# Reviewing a minibinder against CutA

The target is the divalent-cation tolerance protein CutA from Streptomycetaceae. Its site combines exposed strands with neighbouring loops, mixing acidic side chains, aromatic rings and accessible backbone. The binder is a 79-residue miniprotein. Every structure and binding outcome described here comes from computational prediction, not measurement.

Target sequence: MADFLIVITTVDAHDAARKLSRSAVEACLAASGQVTGPIETTYRHLGEVSEGSEYQVTFRTTGDRREALEKHLVDNHPYDSPEVIAFTIDAGRAEYLDWLTRATR

Starting binder: MRSLEDLERIFGEDVARAILRRGLEYLENPAPKPSVFRFRGLEIRLLLRKEERAFEVKVKDPEGRLYEARVPVEEVLSQ

Structure prediction before any mutation:
């Protein structure tokens, strides 16, 4: 299990992105949430290539919070089948990673 | 907020049926994005909203006018 993770989700509304960011941090499931957008997206579904506009929320968290964060995001997401994915943080400044651990307790 | 019956009144029975058919396809193969298709010169977008258990349906006509409706999953499944 990776000790530190970046977790992302996407959603079609700025207010929804802000709510997801805030609620996850308030619940100590992530140390921080960053809202980026609007972002252009291109995707394939049901035989069509489509375009849209979304917001991305990027969380920094610990490995032991990943399952709870994912569940929180899915449960509170406006979409029925949202994107929630994680990346490992291979390295970081030690003082920052110490803060990250304390902020998710 | 408009219903499927409202969209049928505006755009006709064929458009309403196309929306229901696409909704069923979405339920069988969900995505974390809207399902978008064109029909009868309209651009139609469906997105399943979890809390409402309903599709948010947005229809754009050739003149760019936007119509929005909510179509419950139960209505899609009853077809």
């Amino acid at each position: 299990m990776a000790d530190f993770l970046i977790v992302i989700t996407t959603v079609d509304a700025h207010d929804a992105a802000r709510k997801l960011s805030r609620s996850a941090v308030e619940a100590c499931l992530a140390a921080s949430g960053q809202v980026t957008g609007p972002i252009e997206t291109t995707y394939r579904h049901l035989g069509e290539v489509s375009e849209g506009s979304e917001y991305q929320v990027t969380f920094r968290t610990t490995g032991d919070r990943r399952e709870a964060l994912e569940k929180h995001l899915v449960d509170n997401h406006p979409y029925d089948s949202p994107e929630v994915i994680a990346f490992t943080i291979d390295a970081g400044r030690a003082e920052y990673l110490d803060w990250l651990t304390r902020a998710t307790r | 907020m408009r219903s499927l019956e409202d969209l049928e009144r505006i755009f006709g029975e064929d458009v309403a049926r196309a929306i229901l058919r696409r909704g069923l396809e979405y339920l069988e193969n969900p995505a974390p994005k809207p399902s978008v298709f064109r029909f009868r010169g309209l651009e139609i977008r469906l997105l399943l909203r979890k809390e409402e258990r309903a599709f948010e349906v947005k229809v754009k006509d050739p003149e760019g006018r936007l119509y929005e409706a909510r179509v419950p999953v139960e209505e899609v499944l009853s077809q």

In the starting model, the binder's second helix rests against target H45 and L46. The following loop runs past target Y43, P82 and E83, and binder K33 forms salt bridges with target E54 and E83. The binder's second strand lies along target Y79 and D80, with binder R49 reaching target D12.

Each step applies one or more substitutions to the template, meaning the best design so far, and is judged against it.

## Step 1: A31→N, K33→P, V36→A

Together, these substitutions are predicted to diminish binding sharply. In the template, binder A31 rests on target H45, binder V36 meets target S50, and the lysine pairs with target E54 and E83. The variant cannot be placed reliably. Proline removes a charge and restricts the loop backbone, a plausible cause, though the substitutions are not separated.

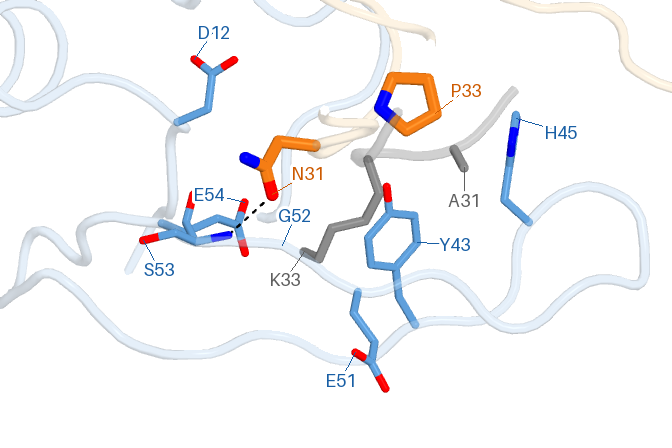
K33→P and A31→N, with old side chains gray, new ones orange, and target residues including Y43, H45 and E54 blue. Here and below, any dashes link polar atoms that lie close in one sampled model; the text goes by what most predictions agree on, which may be fewer bonds.

## Step 2: L48→E

With L48→E, the design ranks far lower. The leucine, on the binder's second strand, lies against target D80, and no dependable binding geometry emerges with glutamate. Repulsion between neighbouring carboxylates is a likely explanation.

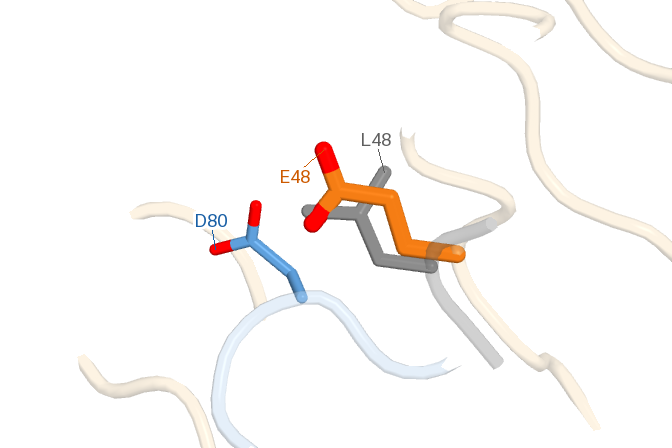
L48→E beside target D80.

## Step 3: L48→I

L48→I is predicted to boost binding and enters the template. Isoleucine contacts target D80 as leucine does, while packing is lost between binder R22 and target L46 and between binder K50 and target Y79. These contacts do not explain the gain, but the preference of β-branched residues for strands may contribute.

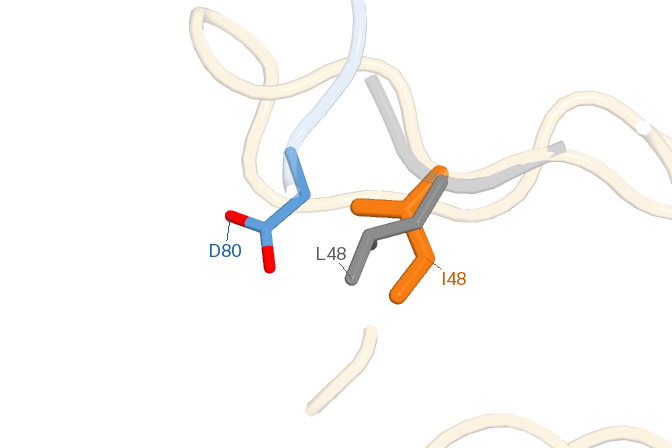
L48→I beside target D80.

## Step 4: R49→N

The R49→N variant is predicted to bind much more weakly. The arginine extends from the second strand to form a salt bridge with target D12, and with asparagine the binder's placement becomes uncertain. A short, neutral side chain probably cannot replace that attraction.

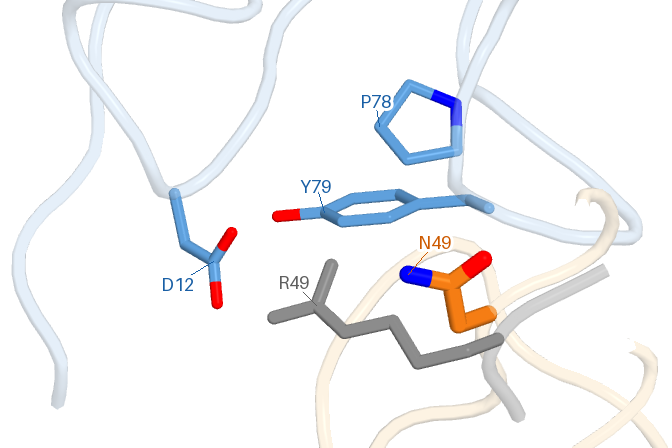
R49→N with target D12, P78 and Y79.

## Step 5: N29→D, E56→P

This pair is predicted to be severely damaging. Binder N29 hydrogen-bonds through its backbone to target H45 and touches target L46, while binder E56 sits near the like charge of target D12. No convincing complex results. Any relief of that repulsion may be outweighed by proline disrupting the third strand, or by a new acid near an acidic site.

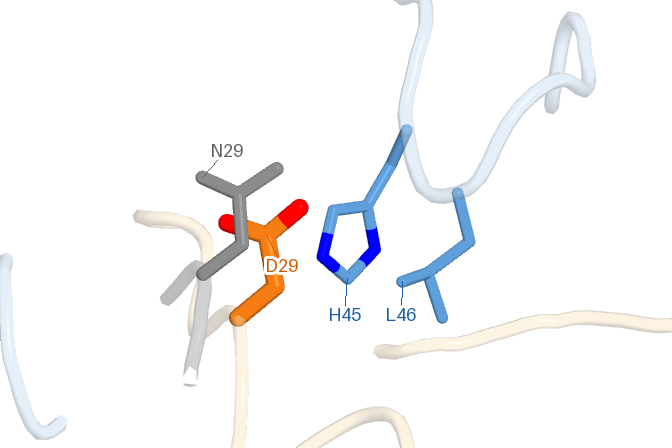
N29→D with target H45 and L46.

## Step 6: R49→E, E56→A

Combining R49→E with E56→A ranks worse. The salt bridge to target D12 disappears, the new glutamate only grazes target P78 and D80, and the alanine makes no lasting contact. Binder K50 loses hydrogen bonds to the backbone of target D75 and H77, although it now leans on D75. Binder R22 gains a salt bridge to target E48, and binder I48 a backbone hydrogen bond to target D80.

Like step 4, this suggests that the arginine matters. Why the setback is milder here is unclear, since the alanine's effect is not isolated.

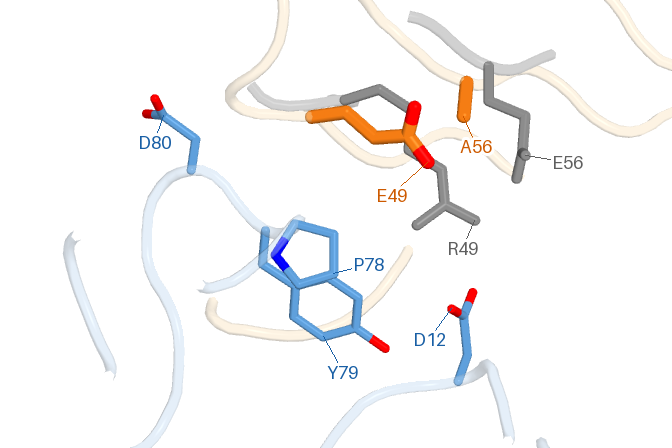
R49→E and E56→A with target D12, P78, Y79 and D80.

## Step 7: A31→N, P32→F, K50→R

A large loss of binding is predicted for this combination. Binder A31 touches target H45, and binder P32 fits against target P82 and E83. Binder K50 hydrogen-bonds to the target backbone at V74, D75, H77 and P78. The variant has no trustworthy placement. All the replacements are bulkier, so crowding is possible at any of them.

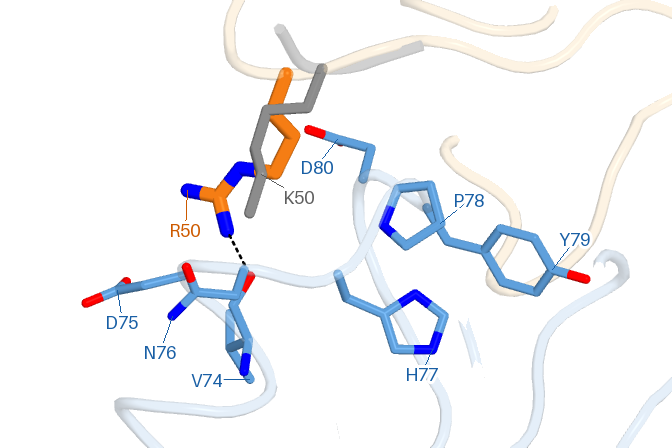
K50→R with the target segment from V74 to D80.

## Step 8: K33→R, F37→G

The design carrying K33→R and F37→G ranks far worse. The lysine lies against target Y43 while pairing with E54 and E83, whereas the phenylalanine only brushes target E48. The new interface is too uncertain to read. Arginine keeps the charge but may fit poorly, and glycine may destabilize the binder's first strand.

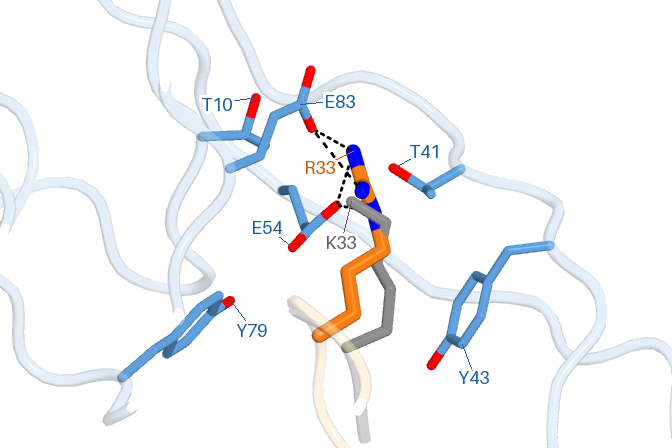
K33→R among target residues including Y43, E54 and E83.

## Step 9: P30→K, S35→A

P30→K with S35→A is predicted to be advantageous, and both are carried forward. Where the loop proline only skims target H45 and S81, lysine lies against target D80 and forms a salt bridge with it. Binder position 35 stays in marginal contact with target H45 and L46. The new charge pair is a plausible source of the gain, although neither substitution is tested alone.

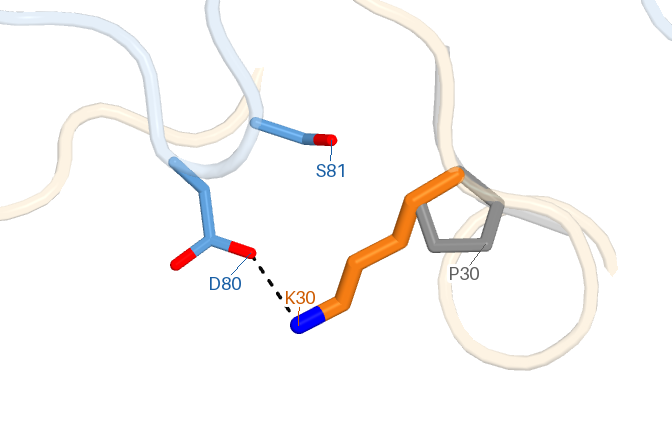
P30→K with target D80 and S81.

## Step 10: E8→R

E8→R is predicted to be tolerated, ranking about level with the template, and is not kept. Neither side chain at this position in the binder's first helix contacts the target consistently. Positive charge this far from the acidic site seems to add little.

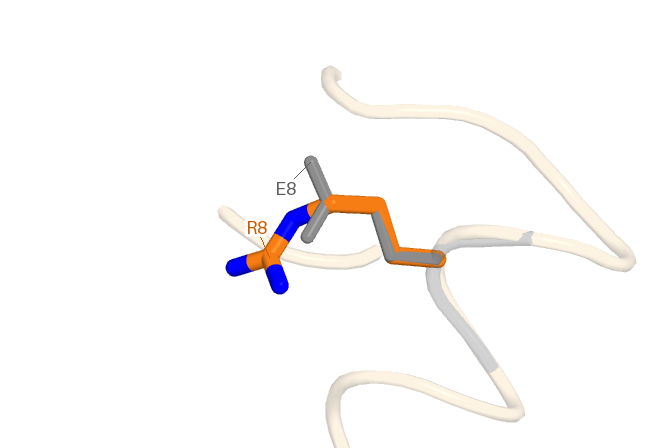
E8→R, with no target residue near enough to be drawn.

## Step 11: Y26→L, A31→K, L47→N

These substitutions are predicted to diminish binding greatly. Binder Y26 and A31 both touch target H45, and binder L47 sits against target Y79. The variant finds no reliable position on the target. Lysine may be too large for alanine's space, and polar asparagine may suit the tyrosine ring poorly, but the effects cannot be disentangled.

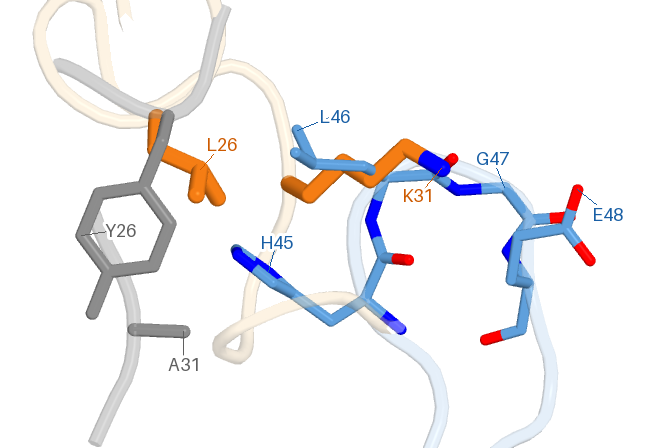
A31→K and Y26→L, laid onto the earlier design's pose, with target H45, L46, G47 and E48.

## Step 12: P34→L, I48→L

Much weaker binding is predicted with P34→L and I48→L. The proline's backbone hydrogen-bonds to target Y43 and the isoleucine contacts target D80, but the variant's contacts cannot be assigned. Leucine at binder position 48 undoes step 3, yet is compatible with the starting complex. Losing proline's hold on the loop shape may therefore add to the cost.

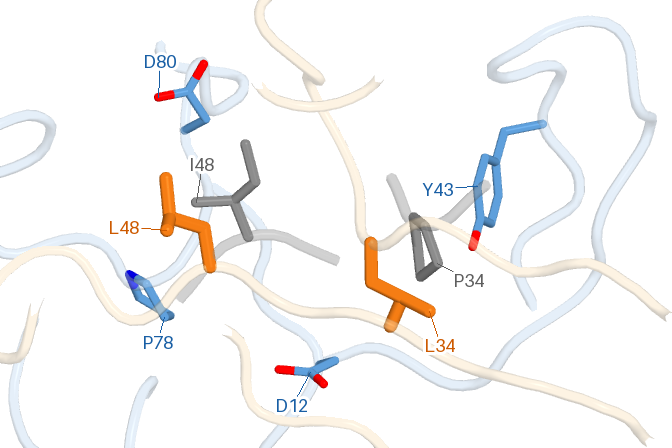
P34→L and I48→L with target D12, Y43, P78 and D80.

## Step 13: K30→R, P32→L, P34→E

This set of loop substitutions ranks far lower. It alters the lysine paired with target D80 and the prolines that meet target P82, E83 and Y43, leaving no well-defined complex. Removing both prolines could loosen the loop, and glutamate brings negative charge toward an acidic surface.

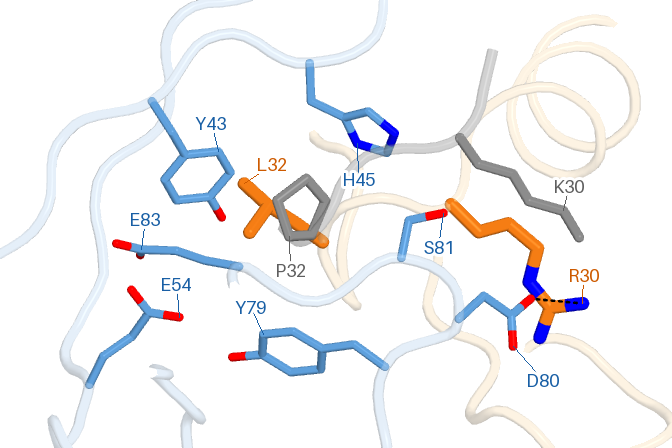
P32→L and K30→R with target residues including Y43, D80 and E83.

## Step 14: A35→M, L47→F, I48→V

The combination is predicted to be highly damaging. Binder A35 lightly touches target H45 and L46, while binder L47 and I48 rest on target Y79 and D80 respectively. The model cannot settle on a bound arrangement for the variant. All the replacements remain hydrophobic, which suggests that size and shape matter at one or more of these strand positions.

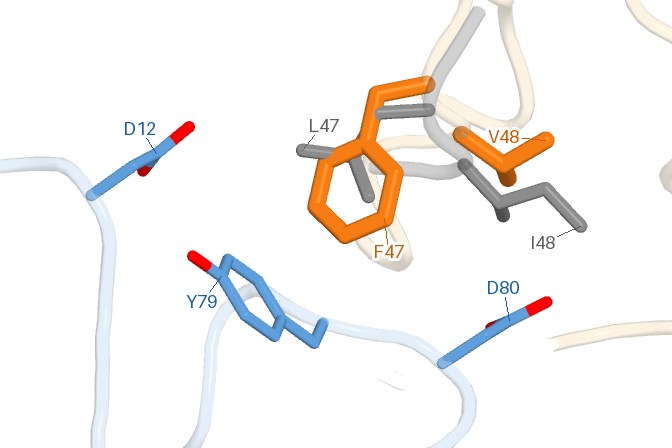
I48→V and L47→F with target D12, Y79 and D80.

## Step 15: K33→L, I48→E

With K33→L and I48→E, the binder is predicted to bind far more weakly. Leucine cannot maintain the salt bridges to target E54 and E83, and glutamate again takes the position facing target D80. No credible complex emerges. Glutamate alone has a similar effect in step 2, so the separate cost of losing the lysine is unknown.

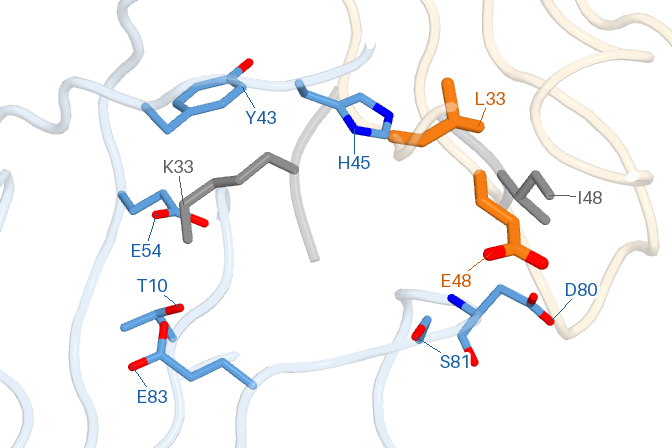
K33→L and I48→E, laid onto the earlier design's pose, with target residues including E54, D80 and E83.

## Step 16: L20→V, Y26→V, R40→G

This variant ranks higher, and all three substitutions join the template. Binder positions 20 and 40 have no persistent target contact before or after. On the second helix, the tyrosine's contact with target H45 gives way to a glancing one between valine and target L46. The tyrosine appears dispensable, but the contacts do not account for the improvement.

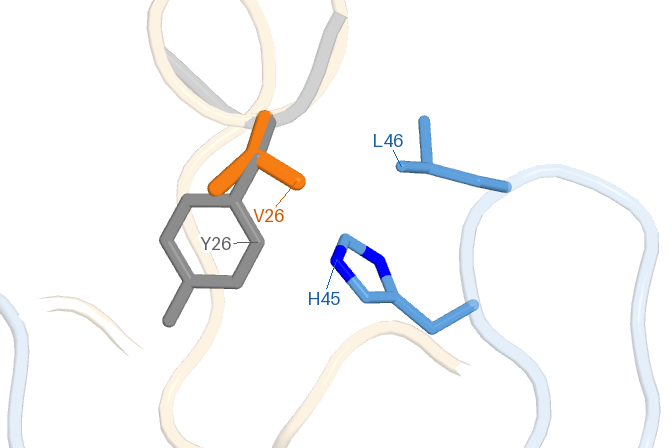
Y26→V with target H45 and L46.

## Step 17: R22→W, E52→P

The design with R22→W and E52→P is predicted to bind more tightly and becomes the template. Beforehand, binder R22 touches target L46 and hydrogen-bonds to its backbone. Tryptophan makes no stable target contact, nor does either residue at binder loop position 52.

Elsewhere, binder R38 gains a salt bridge to target E48, and the backbones of binder N29 and I48 gain hydrogen bonds to target H45 and D80 respectively. Binder K30 loses its packing against D80 but keeps the salt bridge. The benefit may thus be indirect, through a shift in how the binder sits, and cannot be assigned to either substitution.

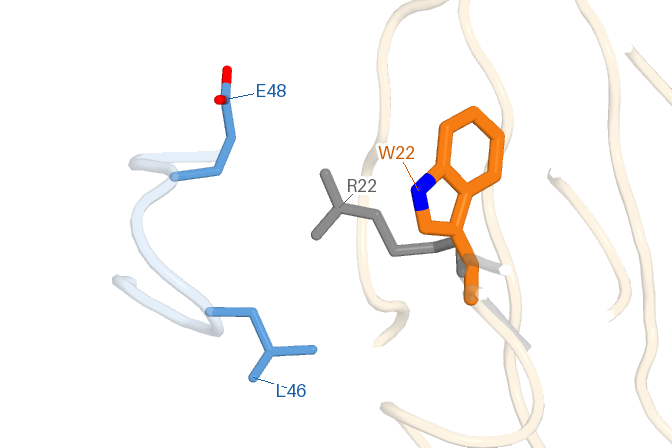
R22→W with target L46 and E48.

## Step 18: R38→P

R38→P leaves predicted binding essentially unchanged and is not adopted. On the binder's first strand, a salt bridge with target E48 is exchanged for simple packing against the same residue. This charge pair therefore seems optional.

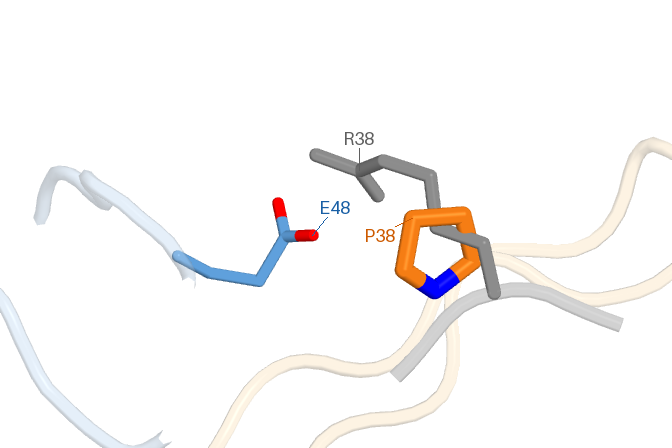
R38→P beside target E48.

## Step 19: R38→Y, R45→Q, L47→P

Together, these substitutions rank far worse. In the template, binder R38 pairs with target E48, binder R45 hydrogen-bonds to the backbone of target E51, and binder L47 meets target Y79. The variant's placement is unresolved. Proline could distort the second strand, though the loss of either arginine may also contribute.

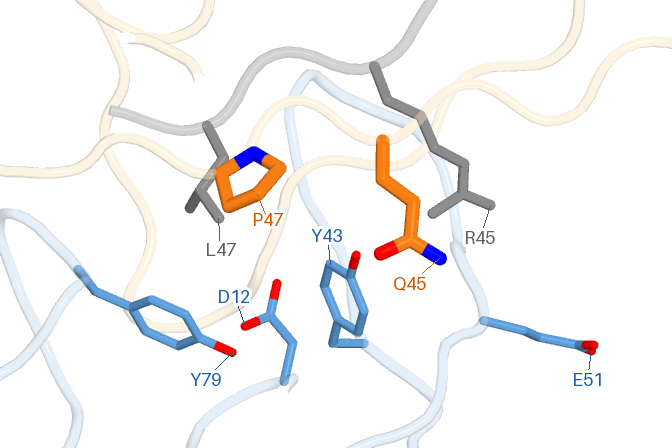
L47→P and R45→Q with target D12, Y43, E51 and Y79.

## The final design

The best design is the template from step 17, which ranks far higher than the start and has a confidently predicted interface. It carries L20→V, R22→W, Y26→V, P30→K, S35→A, R40→G, L48→I and E52→P.

Final sequence: MRSLEDLERIFGEDVARAIVRWGLEVLENKAPKPAVFRFGGLEIRLLIRKEPRAFEVKVKDPEGRLYEARVPVEEVLSQ

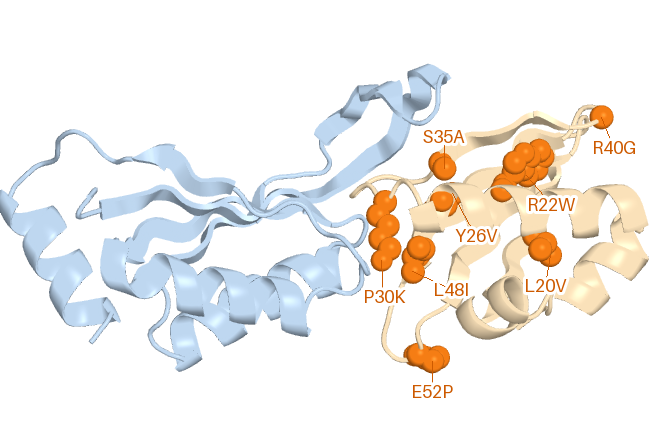
The final complex, with the target pale blue, the binder pale orange, and side chains that differ from the start as orange spheres.

## What this target wants from a binder

The predictions favor positive side chains placed directly against the target's acids. Binder R49 pairs with target D12, binder K33 with target E54 and E83, and binder K30 and R53 with target D80. Among these, only R49 is supported by a lone substitution. The bridge from binder R38 appears replaceable.

Along the second strand, they favor aliphatic residues: leucine at binder position 47 against target Y79, and isoleucine over leucine at 48 against target D80. Next to these, binder K50 supplies hydrogen bonds to the target backbone. In the binder's loop, the higher-ranking designs all retain small A31 against target H45 and rigid P32 and P34 around K33, though the evidence for these residues, and for L47 and K50, comes from combined substitutions.

The predictions most clearly disfavor an acid at binder position 48 and the loss of arginine at 49. Less directly, they argue against enlarging A31, replacing P32, K33 or P34, and putting proline at binder strand positions 47 or 56.